The target was a DUF2188 domain-containing protein from Mycobacteriaceae.

Target sequence (residues cited without a prefix): MSRPDINAGAWYLRARPDGSWDVCEPTTGEAYARVTGDPETGELRVSGDPIAGEAGAEAVRRFLRQFVP

Starting antibody Fv (heavy chain H: and light chain L:, each numbered sequentially): VH: EVQLVESGGGLVQPGGSLRLSCAASGYTIGDHIMNWVRQAPGKGLEWVGMIFPLMDIKRYNQKFKDRFTISVDKSKNTLYLQMNSLRAEDTAVYYCARIDSLNPEGSFAYWGQGTLVTVSS VL: DIQMTQSPSSLSASVGDRVTITCRASKTIDDELAWYQQKPGKAPKLLIYSASTLQSGVPSRFSGSGSGTDFTLTISSLQPEDFATYYCQQGYSNPATFGQGTKVEIK

This is the structural model for those sequences.
């Protein structure tokens, strides 16, 4: 599943081949959380660091909302 | 430099078909959300639909779903709008538009100059 | 669909006036509201996105405010080149929708 990377300001969301995003610190590239989302429903799953995870989820939610029917 | 150039507009009879093109340059069209927006003469703006080739997603304003089809030819870096069963109310300038890459929400930073479609007997 | 209602439909103002245009969404769109300027025969030009963020190259006399359902575009000191029609647009959900437009005439 191809997904674009997402620039979320303080975080950089790097797309993975399985359609999830790693929530990365932009200076180091280190992943602190992971977000998975469904473009048909807008539903998300989040794992990892709670702070990075919530920021990543917000960014993915905004991104996917434009595709939800 | 991002540039969008629409073409293919013209005069068509009701019930006819027309394919519009939007040639993109300065970026790879397959990696971005591309949109069609129209404007009837003297009227406001109306979103027609979008394609995001990277995720294999198409979305249409339901008012056009059965008559209009959006597609991309990646080898030509070109967006298309196929319009069938045209009606007088489809008379409008048709624009292609792209979302700003620095702003992931759906605002349109790049527009072509538009191409006029006139549906008349 | 989220309906966007602009007010007023048209206005006339003098150079130097403060101009305010409002836009109301039929349900919350958070801050996902854009403003466009369109001159006759031209494509729309993005002025403001995310309700209040000024697009690069747009004069600082343009500003936007609001969140949720009520939004405002302000031109702090109207200039002759600001004669145009202005549209708001929500990018929150499909279909993207636009307000009906506000025609600003310089008098």
């Amino acid at each position: 599943m191809s997904r674009p990377d997402i620039n979320a300001g303080a975080w950089y969301l790097r797309a993975r081949p399985d359609g999830s995003w790693d929530v990365c610190e932009p200076t180091t590239g280190e992943a602190y959380a992971r977000v998975t989302g469904d473009p048909e429903t807008g539903e998300l799953r989040v794992s990892g660091d709670p702070i990075a995870g919530e920021a990543g989820a917000e960014a993915v939610r905004r991104f996917l909302r434009q595709f939800v029917p | 430099e991002v540039q969008l150039v629409e073409s293919g507009g013209g005069l068509v009879q009701p019930g006819g078909s027309l394919r519009l093109s939007c040639a993109a340059s300065g970026y790879t069209i397959g990696d971005h959300i591309m949109n069609w927006v129209r404007q009837a003469p003297g009227k406001g703006l109306e979103w027609v639909g979008m394609i995001f080739p990277l995720m294999d997603i198409k979305r249409y304003n339901q008012k056009f779903k059965d008559r209009f089809t959006i597609s991309v030819d990646k080898s030509k870096n070109t967006l298309y709008l196929q319009m069938n069963s045209l009606r007088a109310e489809d008379t409008a300038v048709y624009y292609c538009a792209r979302i700003d890459s620095l702003n992931p929400e759906g605002s349109f930073a790049y527009w072509g100059q538009g191409t006029l479609v006139t549906v008349s007997s | 669909d989220i309906q966007m209602t602009q007010s007023p439909s048209s206005l006339s103002a003098s150079v130097g006036d403060r101009v305010t245009i409002t836009c109301r969404a039929s349900k919350t769109i958070d801050d996902e509201l854009a403003w466009y300027q369109q001159k006759p025969g031209k494509a729309p030009k993005l002025l403001i996105y995310s309700a209040s963020t000024l697009q690069s190259g747009v004069p600082s006399r343009f500003s936007g405010s609001g969140s949720g359902t009520d939004f405002t575009l302000t031109i702090s000191s109207l200039q002759p080149e600001d004669f145009a029609t202005y549209y708001c647009q929500q990018g929150y959900s499909n279909p993207a929708t636009f307000g009906q437009g506000t025609k600003v005439e310089i008098k």

Every structure and binding effect described here was predicted by computation, not measured.

In the first step, H:F52Y was predicted to be favorable for binding, and the variant became the incumbent. The phenylalanine in CDR-H2 had lain against P4, F63 and F67. The tyrosine kept P4 and F67 but lost F63, while H:L54 lost R3, so the contacts did not explain the gain.

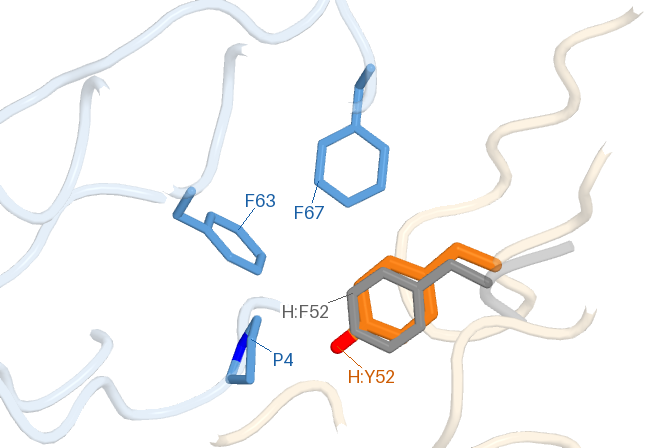
H:F52Y with P4, F63 and F67, showing the old side chain in gray, the new in orange and target residues in blue. Throughout, dashed lines are the polar contacts of just the one model drawn; the text counts only contacts that most of the models share.

Against the incumbent, the variant combining H:R59N, H:S101V, L:D31A and L:S93Y lost heavily on predicted affinity and could not be placed reliably on the target. H:R59 had formed a salt bridge with E40 and a hydrogen bond to the F67 backbone, and L:D31 had paired with R62. The serines had contributed little contact. Removing the charged partners was a plausible cause, though no mutation was isolated.

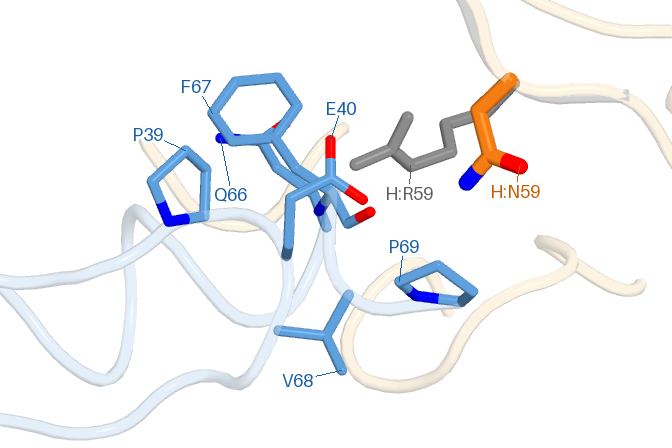
H:R59N with E40, F67 and P69.

The H:E105Y form was modelled to grip the target more tightly and was carried forward. In CDR-H3, a salt bridge to R62 gave way to packing against R62 and F63. The ring may have suited this patch of helix better than the flexible glutamate, particularly as light-chain acids already engaged R62.

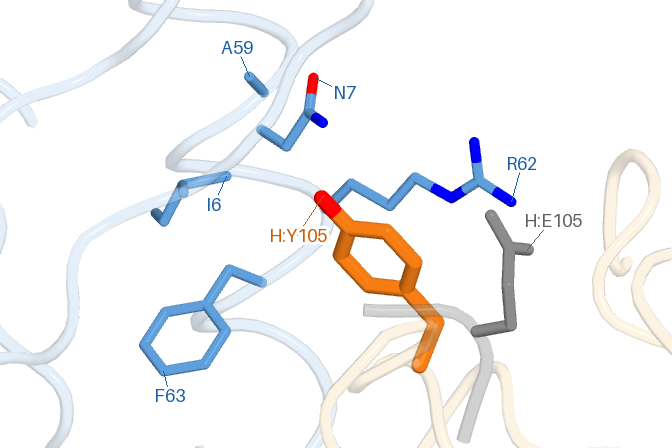
H:E105Y with R62 and F63.

Together, H:P104Y, L:E32D and L:N94V were computed to favor binding, and all were retained. H:Y104 kept the proline's contact with F63 and backbone hydrogen bond to Q66, and added P4. The shorter L:D32 preserved the salt bridges to R62 and R65. In CDR-L3, where asparagine had only grazed the target, L:V94 settled against F67 and V68 and bonded to V68 backbone to backbone. Elsewhere, L:D30 gained a salt bridge with R65. The valine's fit to nonpolar neighbors was a likely contributor, but the credit could not be divided.

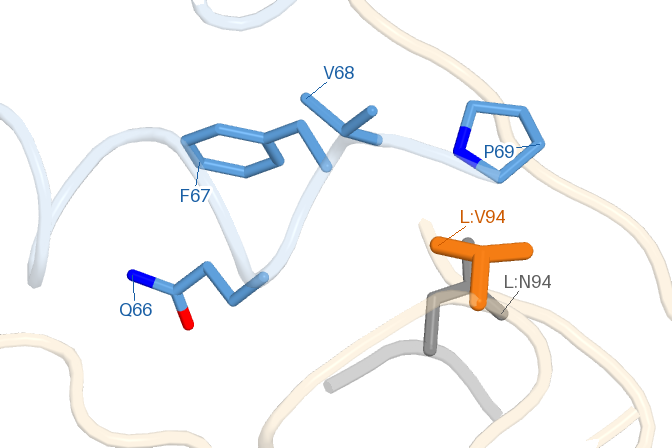
L:N94V with Q66, F67, V68 and P69.

The variant with H:R59G, H:N103Q and L:Y92R fell far behind the incumbent in predicted affinity, with no dependable binding geometry. H:N103 had merely brushed N7, but glycine removed the arginine that held E40 and the F67 backbone. L:Y92R also put a positive charge where a ring had rested on R65, inviting repulsion.

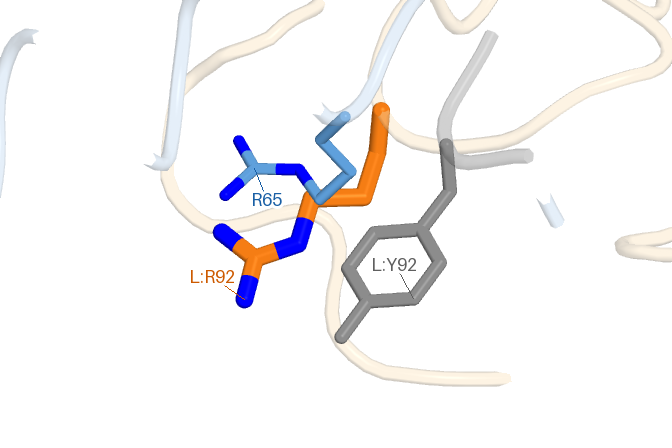
L:Y92R with R65.

The form carrying H:L54Y, H:Y105K, L:Y92I and L:S93N was expected to hold the target far less tightly, and its placement was uncertain. H:L54 had covered S2 and P4, H:Y105 and L:Y92 had lain along R62 and R65, and L:S93 had been peripheral. Lost aromatic packing, or a lysine beside R62, could have been responsible.

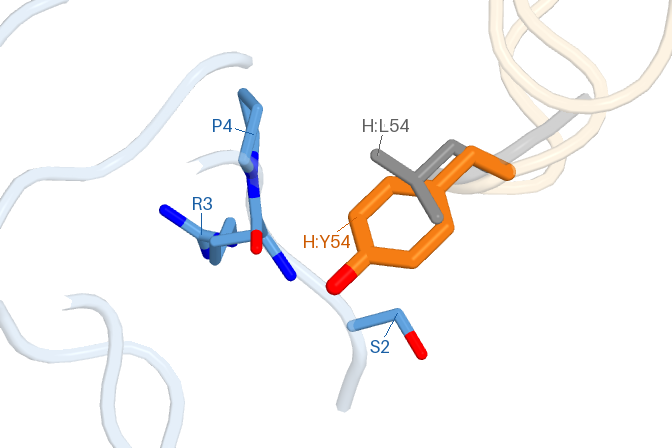
H:L54Y with S2, R3 and P4.

L:S93A was unfavorable for predicted binding and was dropped. Serine and alanine both skimmed R65 and V68, so the contacts offered no explanation. The hydroxyl may have helped the loop keep its shape.

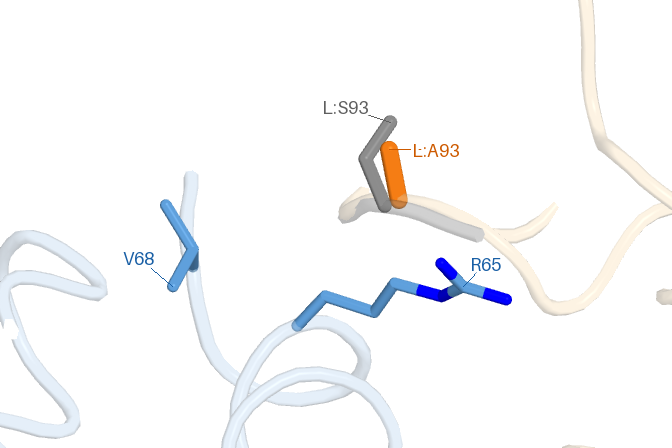
L:S93A with R65 and V68.

Set against the incumbent, L:V94Y lost by a wide margin on computed affinity. The tyrosine lay against Q66 and P69, giving up the valine's packing with F67 and V68 and its backbone bond to V68. H:Y105 also lost R62, although L:Y92 gained a backbone hydrogen bond to R65. The ring was probably too large to let the two main chains meet.

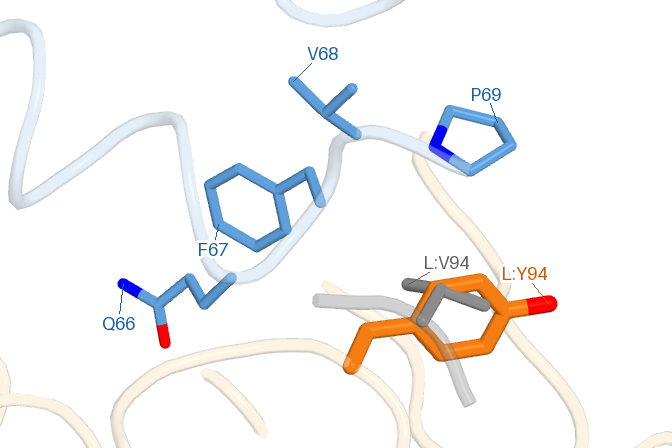
L:V94Y with Q66, F67, V68 and P69.

With H:R59Y, L:G91D, L:S93G and L:V94T, the modelled grip was much weaker, and no trustworthy complex emerged. Tyrosine could not replace the charge of H:R59 opposite E40, and threonine introduced a hydroxyl where valine had met F67 and V68. L:G91 and L:S93 had made only glancing contacts. Which mutation mattered most remained unresolved.

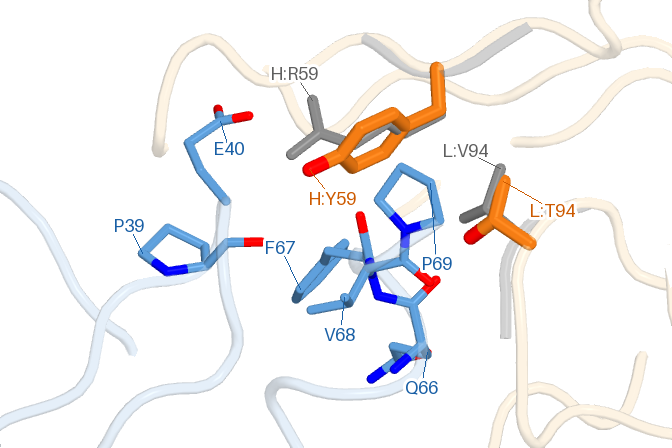
H:R59Y and L:V94T with E40, F67 and V68.

H:Y104D was predicted to be about neutral for binding, and the incumbent stood. The tyrosine had touched P4 and F63 and hydrogen-bonded through its backbone to Q66, whereas aspartate made no lasting contact. Those interactions were apparently dispensable, which suggested that the earlier three-mutation gain owed more to the light chain.

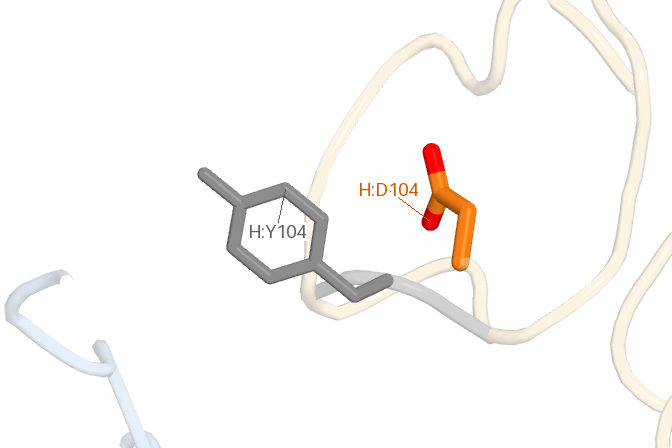
Close-up of H:Y104D, with no target residue near enough to be drawn.

The variant pairing H:K58I with H:I99T beat the incumbent on predicted affinity and replaced it. Neither residue at H:58 engaged the target steadily, and H:T99 added only a faint contact with Q66. So little changed at the interface that an indirect effect on the loops seemed possible.

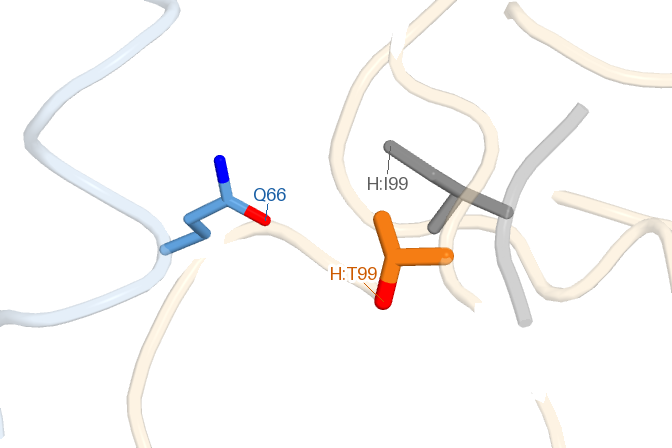
H:I99T with Q66.

The H:Y105D form was computed to hold the target about as tightly and was not adopted. The ring's packing on F63 was replaced by a light touch on R62, while the backbone of H:N103 gained a hydrogen bond to that arginine. These changes may have offset each other, and a ring was evidently not required here.

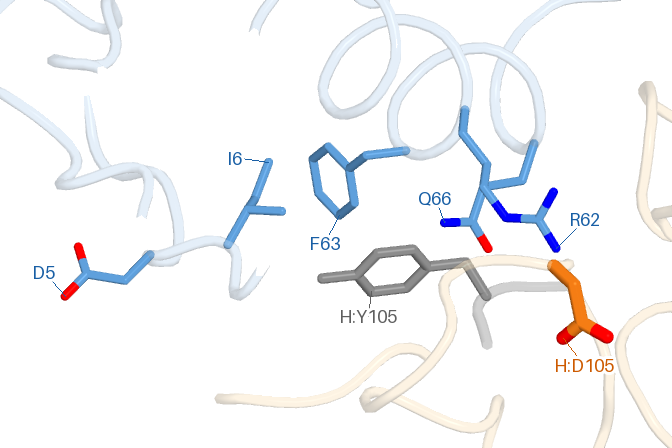
H:Y105D with R62 and F63.

H:N103P was roughly neutral for modelled binding and was likewise set aside. Asparagine had no steady partner, and proline just reached N7. This part of CDR-H3 seemed to tolerate a more constrained backbone.

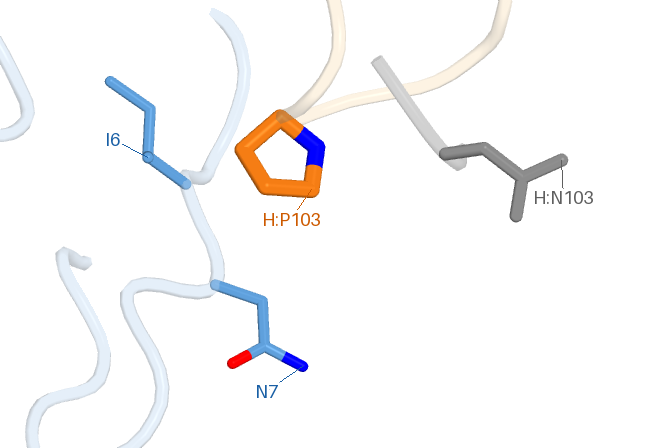
H:N103P with I6 and N7.

Compared with the incumbent, the variant with L:D31T and L:S93P lost badly on expected affinity. Threonine gave up the CDR-L1 aspartate's salt bridge to R62. Proline stayed in light contact with R65 and V68, but may have strained the backbone next to L:V94. A new hydrogen bond from H:Y104 to the D5 backbone did not compensate.

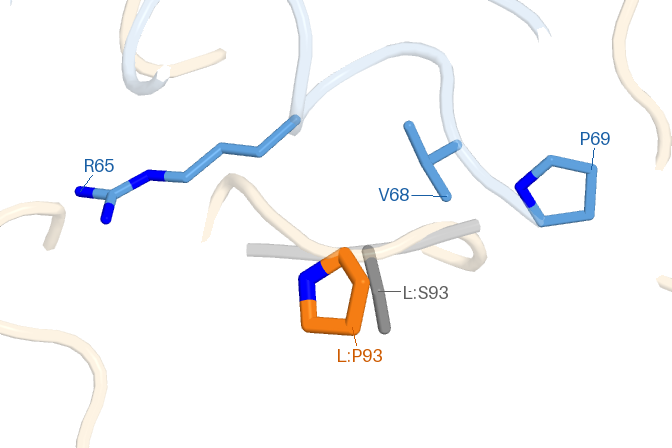
L:S93P with R65, V68 and P69.

The form bearing H:I57F and H:Y105W had a far looser predicted grip and no well-defined position on the target. H:I57 had fitted against P39 and F67, and H:Y105 against F63. Both replacements were bulkier, so crowding was a reasonable suspicion.

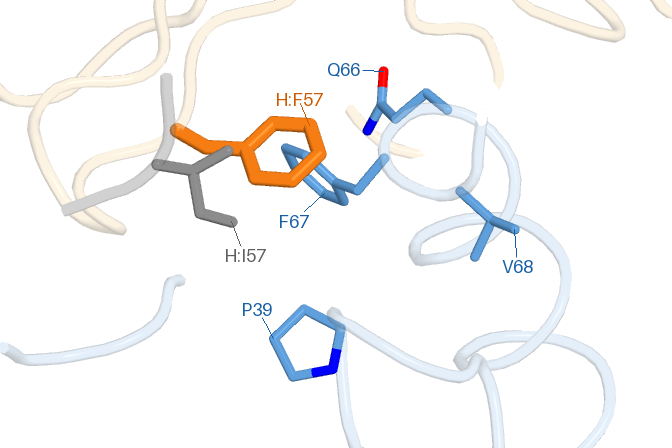
H:I57F with P39 and F67.

The combination of H:R59Y and H:Y104R was strongly unfavorable for computed binding, and the complex could not be modelled with confidence. H:R59 had bonded to the backbones of P39 and F67 and paired with E40. H:Y104 had by then only grazed R62, where another arginine risked repulsion. Every variant lacking H:R59 had fared very poorly, although it was never mutated alone.

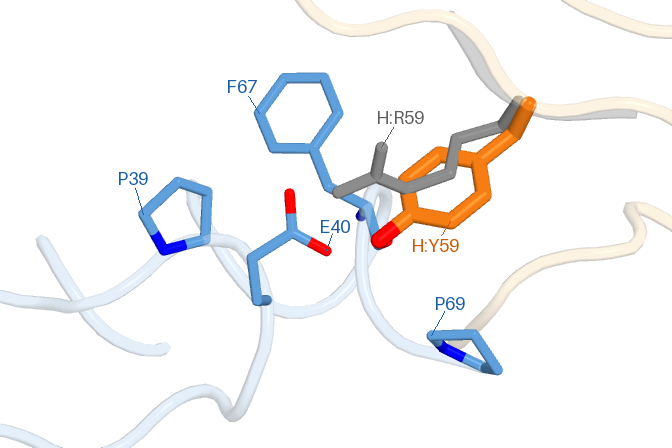
H:R59Y with P39, E40 and F67.

H:Y105W on its own lost to the incumbent on predicted affinity. Tryptophan kept F63 and added R62, so the extra contact brought no benefit, perhaps because the larger ring fitted awkwardly. The loss was smaller than with H:I57F present, implicating that mutation as well.

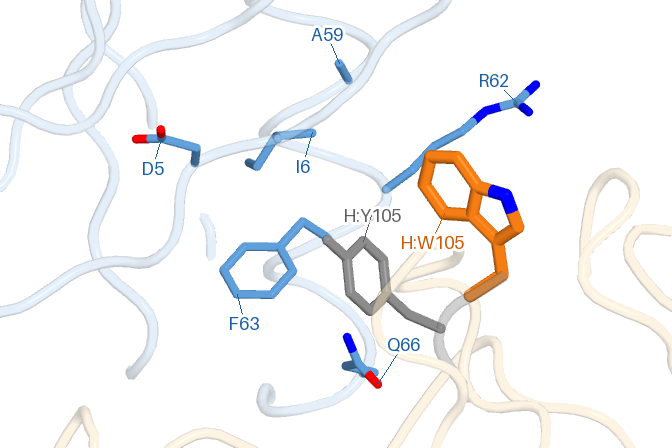
H:Y105W with R62 and F63.

The form with H:H32Y, H:S101T, H:N103P and H:Y105D was modelled to grip more tightly and became the incumbent. Positions H:32 and H:101 lacked steady target contacts both before and after. H:P103 and H:D105 each brushed R62, and the ring's contact with F63 was gone. Meanwhile, H:L102 came to rest on N7 and L:S50 hydrogen-bonded to R62. Since H:N103P and H:Y105D had each been neutral alone, the gain probably came from the other mutations or from a joint reshaping of CDR-H3.

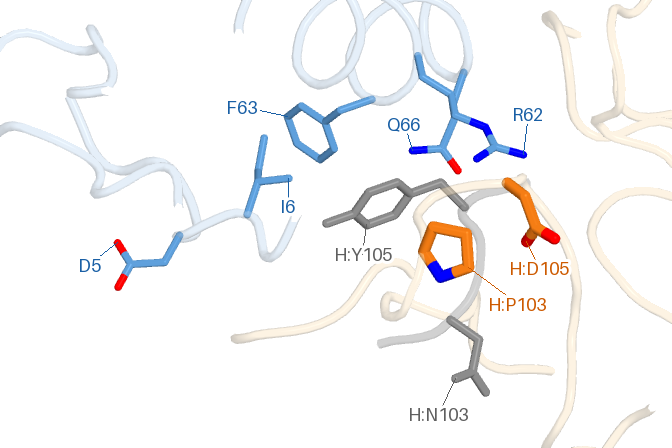
H:Y105D and H:N103P with R62, F63 and Q66.

That variant was the best overall, with a confidently modelled interface and predicted binding far better than the start. It carried H:H32Y, H:F52Y, H:K58I, H:I99T, H:S101T, H:N103P, H:P104Y, H:E105D, L:E32D and L:N94V.

Final design: VH: EVQLVESGGGLVQPGGSLRLSCAASGYTIGDYIMNWVRQAPGKGLEWVGMIYPLMDIIRYNQKFKDRFTISVDKSKNTLYLQMNSLRAEDTAVYYCARTDTLPYDGSFAYWGQGTLVTVSS VL: DIQMTQSPSSLSASVGDRVTITCRASKTIDDDLAWYQQKPGKAPKLLIYSASTLQSGVPSRFSGSGSGTDFTLTISSLQPEDFATYYCQQGYSVPATFGQGTKVEIK

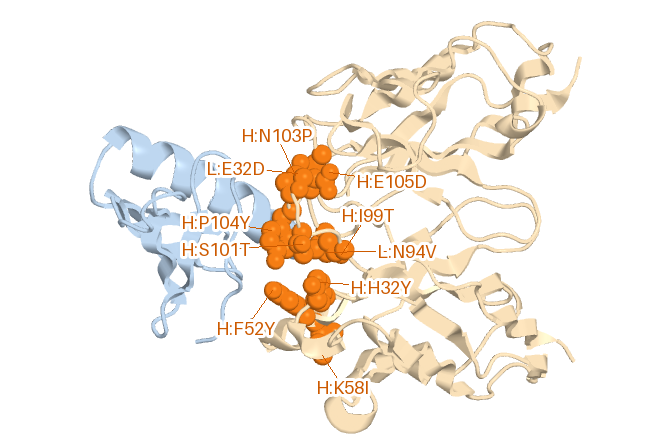
The final complex, with the target in pale blue, the binder in pale orange and side chains that differ from the start as orange spheres.

The predictions favored a binder that covered the nonpolar surface of P4, P39, F63 and F67 with H:I33, H:M50, H:L54, H:M55, H:I57 and a tyrosine at H:52. They favored arginine at H:59, facing E40 and the F67 backbone. Opposite R62 and R65, they favored the aspartates of L:30 to L:32, with L:Y92 lying on R65. Serine was preferred at L:93, and a compact valine at L:94 allowed backbone pairing with V68. H:103 to H:105 were more permissive, with tyrosine or aspartate serving at both H:104 and H:105.

The changes to avoid were extra bulk at L:94, tryptophan at H:105 and alanine at L:93. On the less direct evidence of combined mutations, the predictions also disfavored removing H:R59 or L:D31, enlarging H:I57, and placing positive charge beside the target's arginines.